Biochemist: How does a nanobody grip strands where greasy side chains lie among acidic ones and exposed backbone? That is the problem posed by this site on a DUF4926 domain-containing protein from Verrucomicrobiota.

Target: MIEDLACVRLKRSIAPYPIPVGTTGAVVMVYDADPPGYEVEFFDNEGQTIQDPQTRQFTFTLMEEDLEVIP

Starting nanobody: QVQLQESGGGLVQPGGSLRLSCAASGSSFKIKISGWYRQTPGNQRELVATILSSGRTYYADSLKGRFTISRENAENTVYLQMNSLKPEDTAIYYCKYIVWDSGGELESYWGQGTQVTVSS

A model of the two together, with the target as the first chain:
């Protein structure tokens, strides 16, 4: 289980999102579900928040297997 | 290096209010995400509020709308407005920042904590 406000890295590609594997972000909310869901804000190479092109939101809902915790 | 300094804690009566501040200092960083946590003895820290790069906020369900997180964009300072305080809000309050450093990486930093005591 990943903690809130953990720094993370995208571990696998998530179609159709244009987020490269290895992109860094932070967990901004942990959903109380089974299995848990994670709301993540990702940042591009210049440190700008990456926007979802379909929903226009600035966060992405992901699962634990999509994420690598950065210690 | 980034250093965080909390302030605004203290002793207050039930039903009272306090405003905590967390000021960030250092060189060559941009604040992305900030949060407030609290901790009582023998327990793990619990998240109370978060503010994102966009200004969007999240709150722990247990707070029932009594706390408000906010940010001064020009001052690298995050606030926690605590209203209708109850004895169970007694804790050490910590701020946490996630920053984008000049090397192009995310880093996180904790403050030293500020004591809030709510007693009759």

Structural biologist: All structures and binding effects here are computed predictions, not measurements. Numbering is sequential along each chain, not an antibody scheme. Replacements are always in the binder, and each round is compared with the reference, the best design so far.

Biochemist: What happens in round one, with G35->D/T50->A/S53->A/Y58->S?

Structural biologist: Predicted affinity decreases sharply, and no reliable pose emerges. In the starting CDR2, S53 hydrogen-bonds to target E41 and Y58 rests on target V28 and M29. Removing that hydroxyl and ring may cost both interactions, though the four replacements cannot be separated.

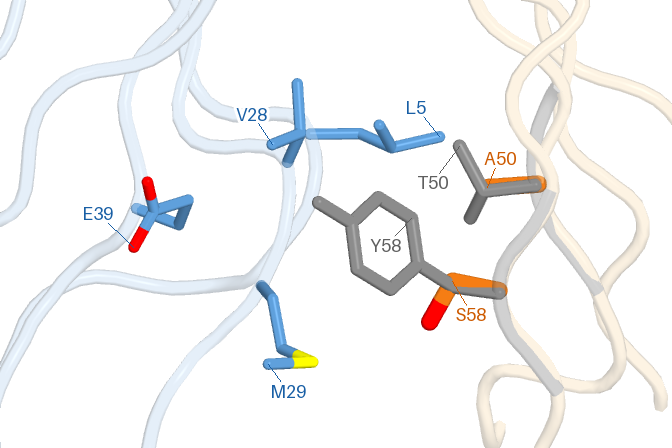
Y58->S/T50->A laid onto the earlier pose, with old side chains gray, new ones orange, and target L5, V28, M29 and E39 blue. Here and below, any dashes link polar atoms that lie close in one sampled model; the description keeps to bonds found in a majority of the models.

Biochemist: And S53->P/R56->G/L106->P?

Structural biologist: That is predicted to be deleterious. P53 touches target E41 but cannot donate serine's hydrogen bond. In CDR3, P106 keeps target T24 and F43 while exchanging G25 for C7 and I70. A new salt bridge from binder E105 to target R9 apparently fails to compensate.

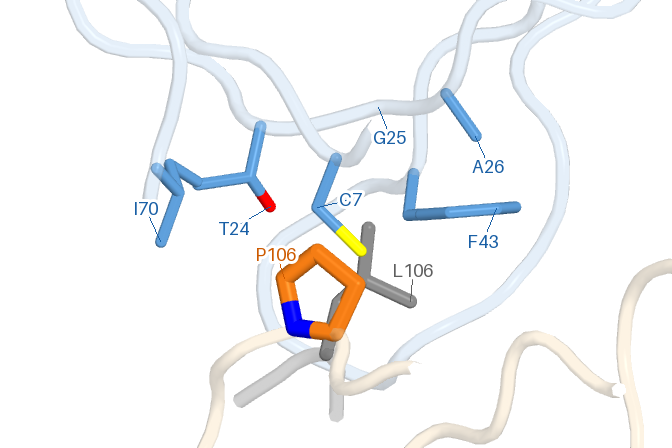
L106->P with target C7, T24, G25, F43 and I70.

Biochemist: What about K96->H/L106->S?

Structural biologist: Predicted affinity falls steeply, with no dependable placement. K96 normally hydrogen-bonds to the backbone of target L5, and L106 covers target T24, G25 and F43. Histidine may not reach that backbone, and serine offers little nonpolar surface.

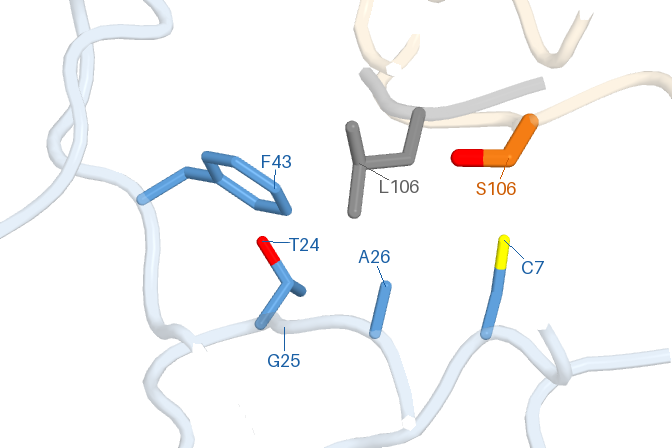
L106->S with target C7, T24, G25 and F43.

Biochemist: How does K32->T/W100->R/L106->T fare?

Structural biologist: It is predicted to be strongly deleterious, and the pose is uncertain. All three original residues lean on target F43, so shorter or charged substitutes plausibly dismantle the enclosure around that ring.

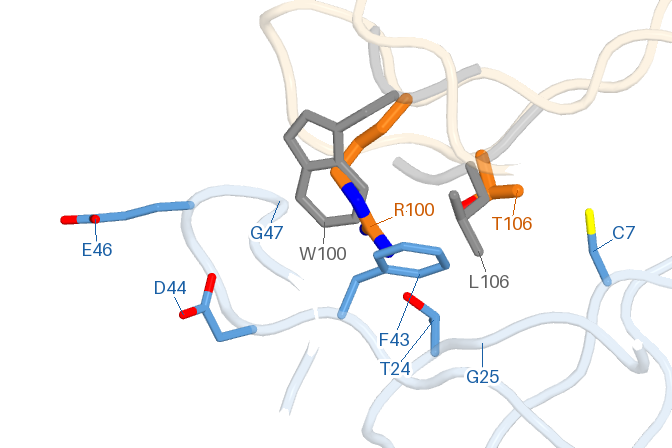
W100->R/L106->T laid onto the earlier pose, with target T24, F43, E46 and G47.

Biochemist: What does R56->Q/E107->R do?

Structural biologist: Predicted affinity increases, making this the reference. Q56 gives up arginine's glancing contact with target T59, while R107 grazes target C7 where glutamate had no stable partner. Those contacts explain little, though the extra net positive charge may suit this acidic target.

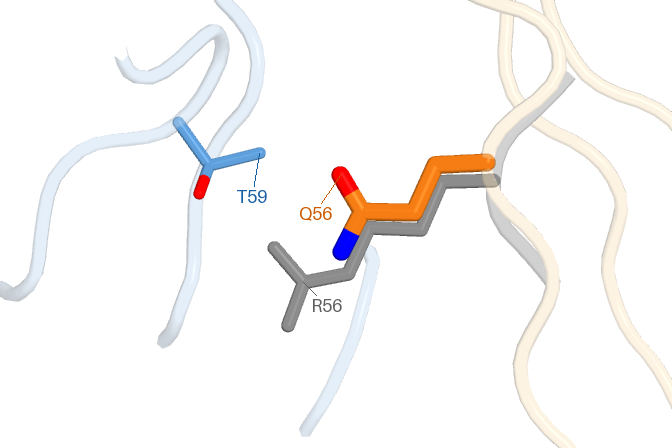
R56->Q with target T59.

Biochemist: Then K32->L/S34->M/S53->R?

Structural biologist: The set is predicted to be beneficial and is carried forward. In CDR1, L32 stays against target F43, a natural partner for leucine. The hydrogen bond to target G47's backbone now comes from binder K30 instead of K32. Neither M34 nor R53 holds a steady contact, so serine's bond to target E41 appears dispensable here. No single replacement can claim the gain.

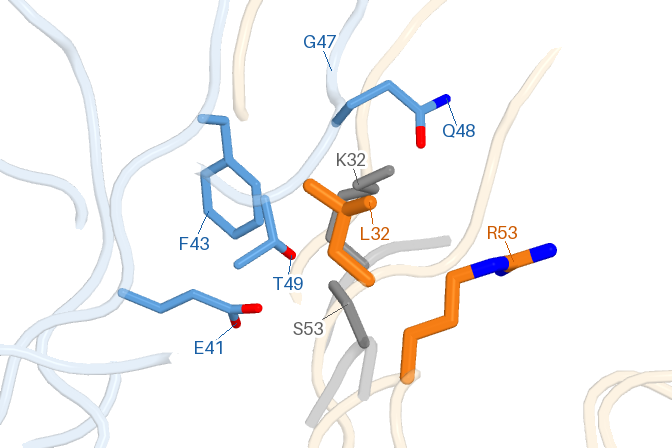
K32->L/S53->R with target E41, F43 and G47.

Biochemist: What follows from I33->R/L52->F/L106->R?

Structural biologist: A large decrease in predicted affinity, without a trustworthy pose. I33 and L106 both contact target F43, so the arginines would bring charge onto a nonpolar patch. Phenylalanine may also crowd the spot where L52 meets target V28 and E41.

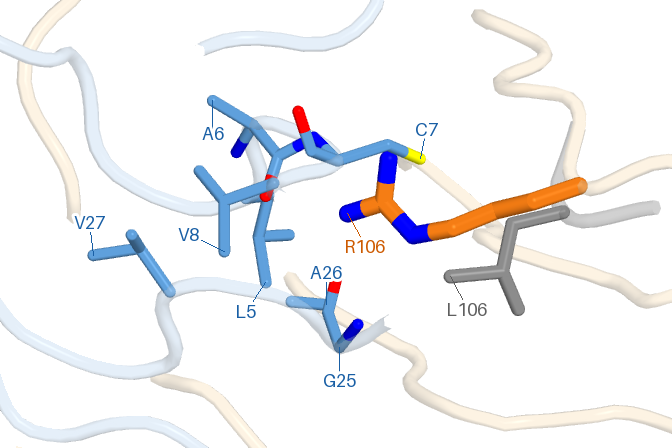
L106->R laid onto the earlier pose, with target L5, C7, G25 and A26.

Biochemist: And L32->Q/L52->F/Y58->D?

Structural biologist: Predicted affinity drops sharply, and the binder cannot be placed reliably. The reference's Y58 spans target V28, M29 and E39 and hydrogen-bonds to T59. Aspartate would remove that broad surface and could repel E39, while glutamine would put a polar group beside target F43.

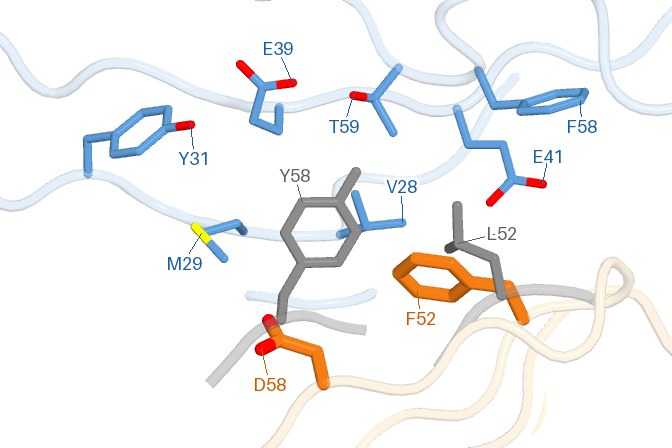
Y58->D/L52->F with target V28, M29, E39, E41 and T59.

Biochemist: How about L32->P/I33->T/Y59->M?

Structural biologist: The prediction is strongly deleterious. P32 retains target F43, but T33 leaves it for target L5 and a hydrogen bond to E41. Binder K30 switches its bond from target G47 to E46, and framework Y37 loses a bond to target D4. Position 59 only brushes target M29 either way. The new bonds seem a poor trade.

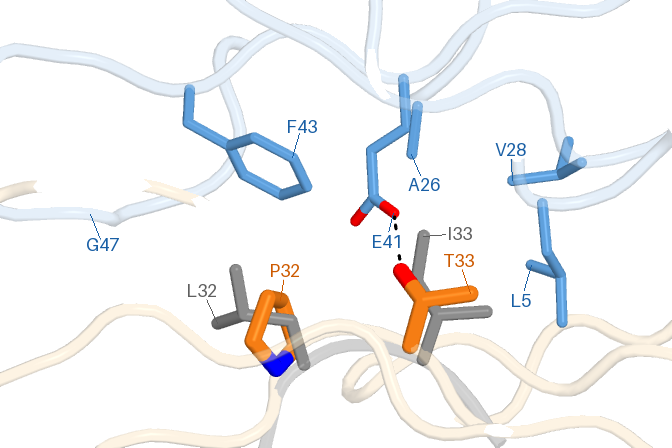
I33->T/L32->P with target L5, E41, F43 and G47.

Biochemist: What if the combination is I33->T/L106->F?

Structural biologist: Again predicted affinity decreases greatly. T33 makes the same exchange, and F106 keeps target T24 and F43 but loses C7 and G25. Binder K30's bond to target G47 disappears, as does one from binder Y37 to target D4. Both threonine variants suggest that isoleucine fits better, although neither isolates it.

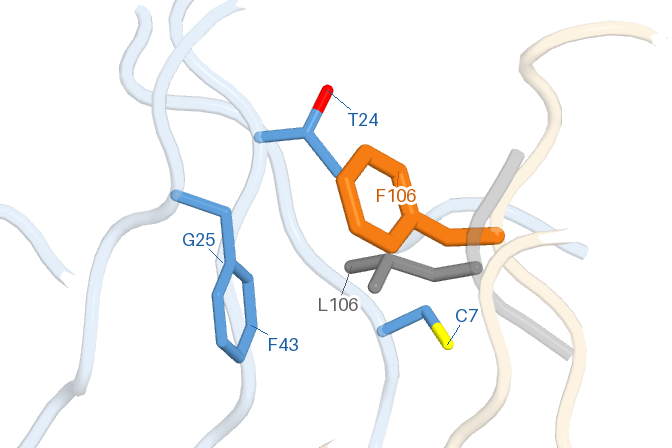
L106->F with target C7, T24, G25 and F43.

Biochemist: What comes of L52->M/S54->T/Q56->K?

Structural biologist: Predicted affinity decreases. M52 keeps target E41 but trades V28 for the target's F58 and T59. T54 contacts target F58 just as serine does, and K56 finds no lasting partner. Losing leucine's nonpolar contact with V28 is a plausible cause.

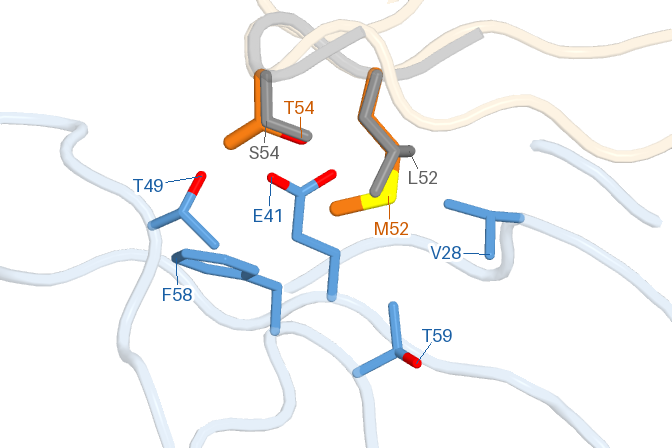
L52->M/S54->T with target V28, E41, F58 and T59.

Biochemist: And I33->L/Y58->D?

Structural biologist: This pair is predicted to be highly deleterious. L33 retains target F43 and adds L5 and V28, but D58 keeps only target M29 among tyrosine's partners. Binder S54 also leaves target F58, and binder Y37 loses a bond to target D4. Exchanging the ring for an acid looks the likelier culprit.

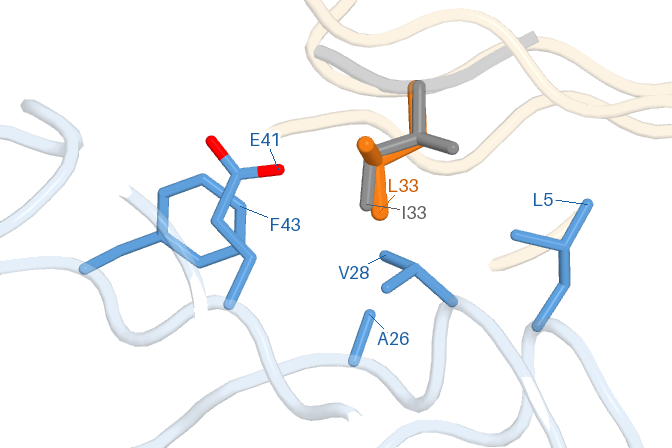
I33->L with target L5, V28 and F43.

Biochemist: How does I31->V/Y58->F/D101->L/S108->P compare?

Structural biologist: Predicted affinity increases, and all four enter the reference. Binder F58 preserves the ring's contacts with target V28, M29 and E39, and rests against T59 without the hydrogen bond. P108 newly grazes target C7, while positions 31 and 101 still lack steady contacts. Proline might stiffen CDR3, and removing aspartate might ease repulsion, but the contacts establish neither.

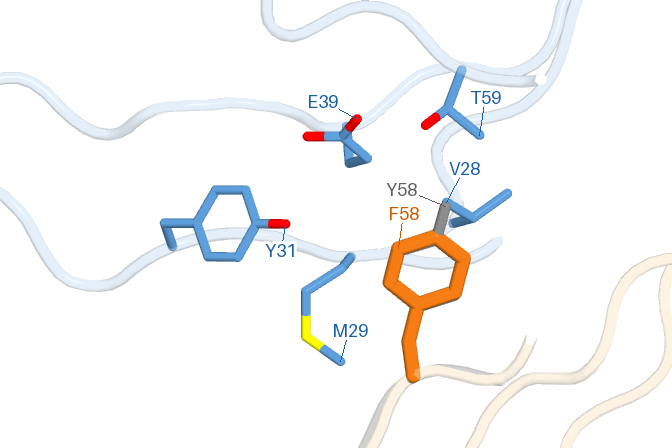
Y58->F with target V28, M29, E39 and T59.

Biochemist: What about Q56->R/F58->Y?

Structural biologist: Restoring these starting residues is predicted to be deleterious. Y58 regains its bond to target T59, but R56 has no stable contact and binder S54 loses target F58. The hydroxyl's bond may not repay the cost of shedding water, or arginine may be responsible.

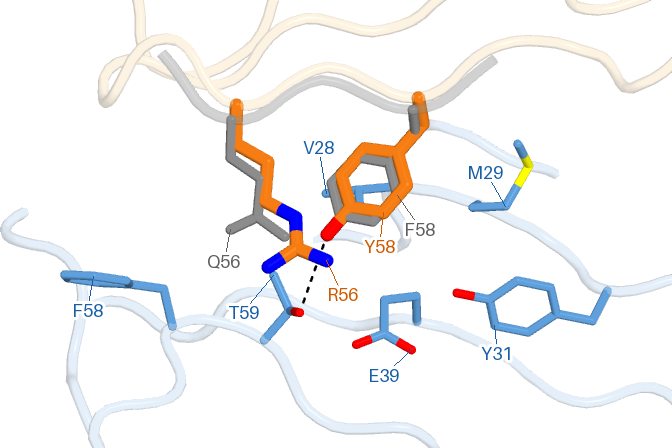
F58->Y/Q56->R with target V28, M29, E39, F58 and T59.

Biochemist: And K30->S/I33->M/L52->Y?

Structural biologist: Modelled affinity decreases steeply, leaving no credible pose. Serine may be too short for K30's bond to target G47, methionine reshapes the side chain facing target F43, and tyrosine adds bulk at target V28 and E41. Every variant with a ring at 52 fares this way, though always alongside other replacements.

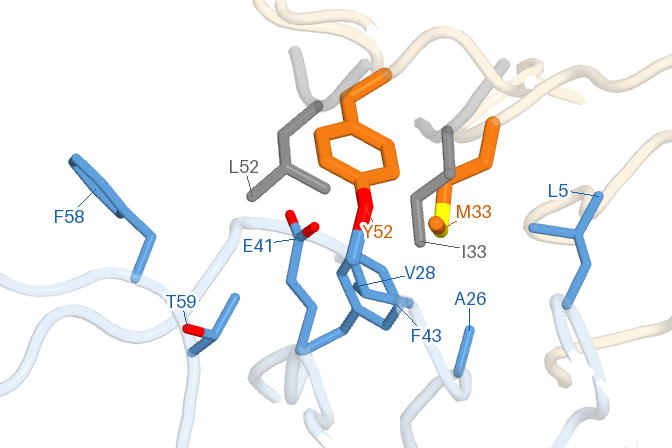
I33->M/L52->Y with target V28, E41 and F43.

Biochemist: What does V31->I/R53->S/P108->S give?

Structural biologist: A large decrease in predicted affinity, which the contacts do not explain. Position 31 remains without a partner, 108 still skims target C7, and S53 only brushes target E41 and T49. Arginine's charge or proline's rigidity may matter indirectly.

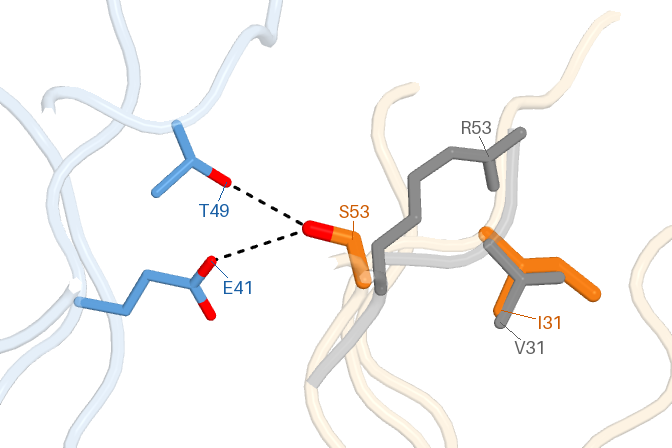
R53->S/V31->I with target E41 and T49.

Biochemist: And K30->L/Y59->S/P108->L?

Structural biologist: That is predicted to be strongly deleterious. L30 grazes target G47 and Q48, but its side chain cannot make lysine's hydrogen bond. S59 still skims target M29, and L108 settles against target C7. Meanwhile binder L47, T50 and I98 lose packing against target M29, V28 and A26 respectively, suggesting a wider loosening.

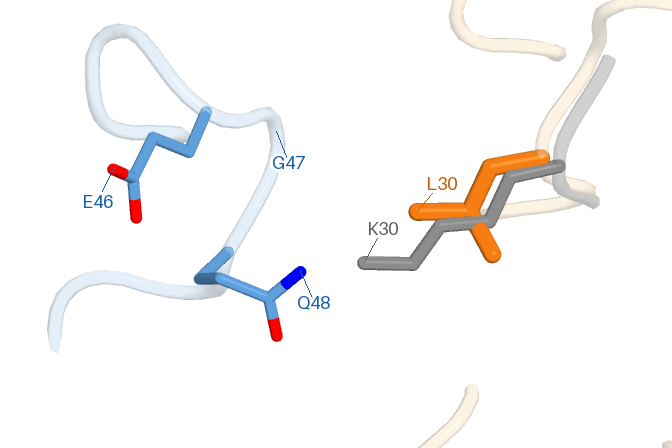
K30->L with target E46, G47 and Q48.

Biochemist: Which design is best overall?

Structural biologist: The reference from round thirteen, carrying I31->V/K32->L/S34->M/S53->R/R56->Q/Y58->F/D101->L/E107->R/S108->P. Its predicted affinity is far above the start's, and its interface is modelled with confidence.

Final nanobody: QVQLQESGGGLVQPGGSLRLSCAASGSSFKVLIMGWYRQTPGNQRELVATILRSGQTFYADSLKGRFTISRENAENTVYLQMNSLKPEDTAIYYCKYIVWLSGGELRPYWGQGTQVTVSS

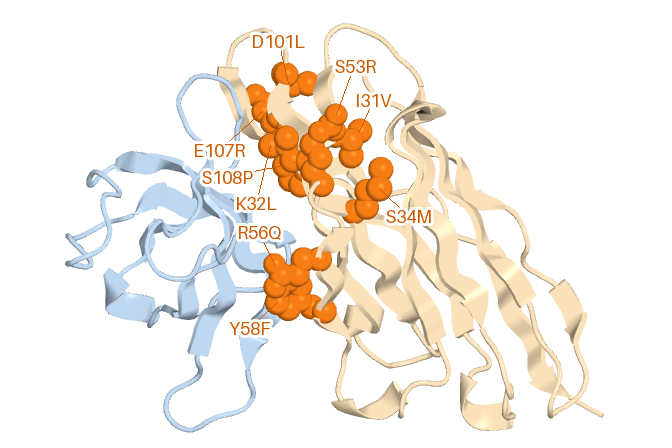
The final complex, with the target pale blue, the binder pale orange and side chains that differ from the start as orange spheres.

Biochemist: So what does this target want from a binder?

Structural biologist: The predictions favor aliphatic side chains at binder 32, 33 and 106 around target F43, leucine at 52 against target V28, and an aromatic ring at 58 over target V28 and M29. Binder I98 covers target L5, C7 and A26, and binder W100 lies along the target loop from N45 to G47. Hydrogen bonds from binder K30, Y37, T50 and K96 hold the target backbone at G47, D4, V28 and L5 respectively.

They also favor keeping R53, Q56, R107 and P108, with fewer acidic residues in CDR3. They disfavor aspartate at 58, rings at 52, polar residues at 33 or 106, and losing lysine at 30 or 96. Because every round combines replacements, each preference remains an inference.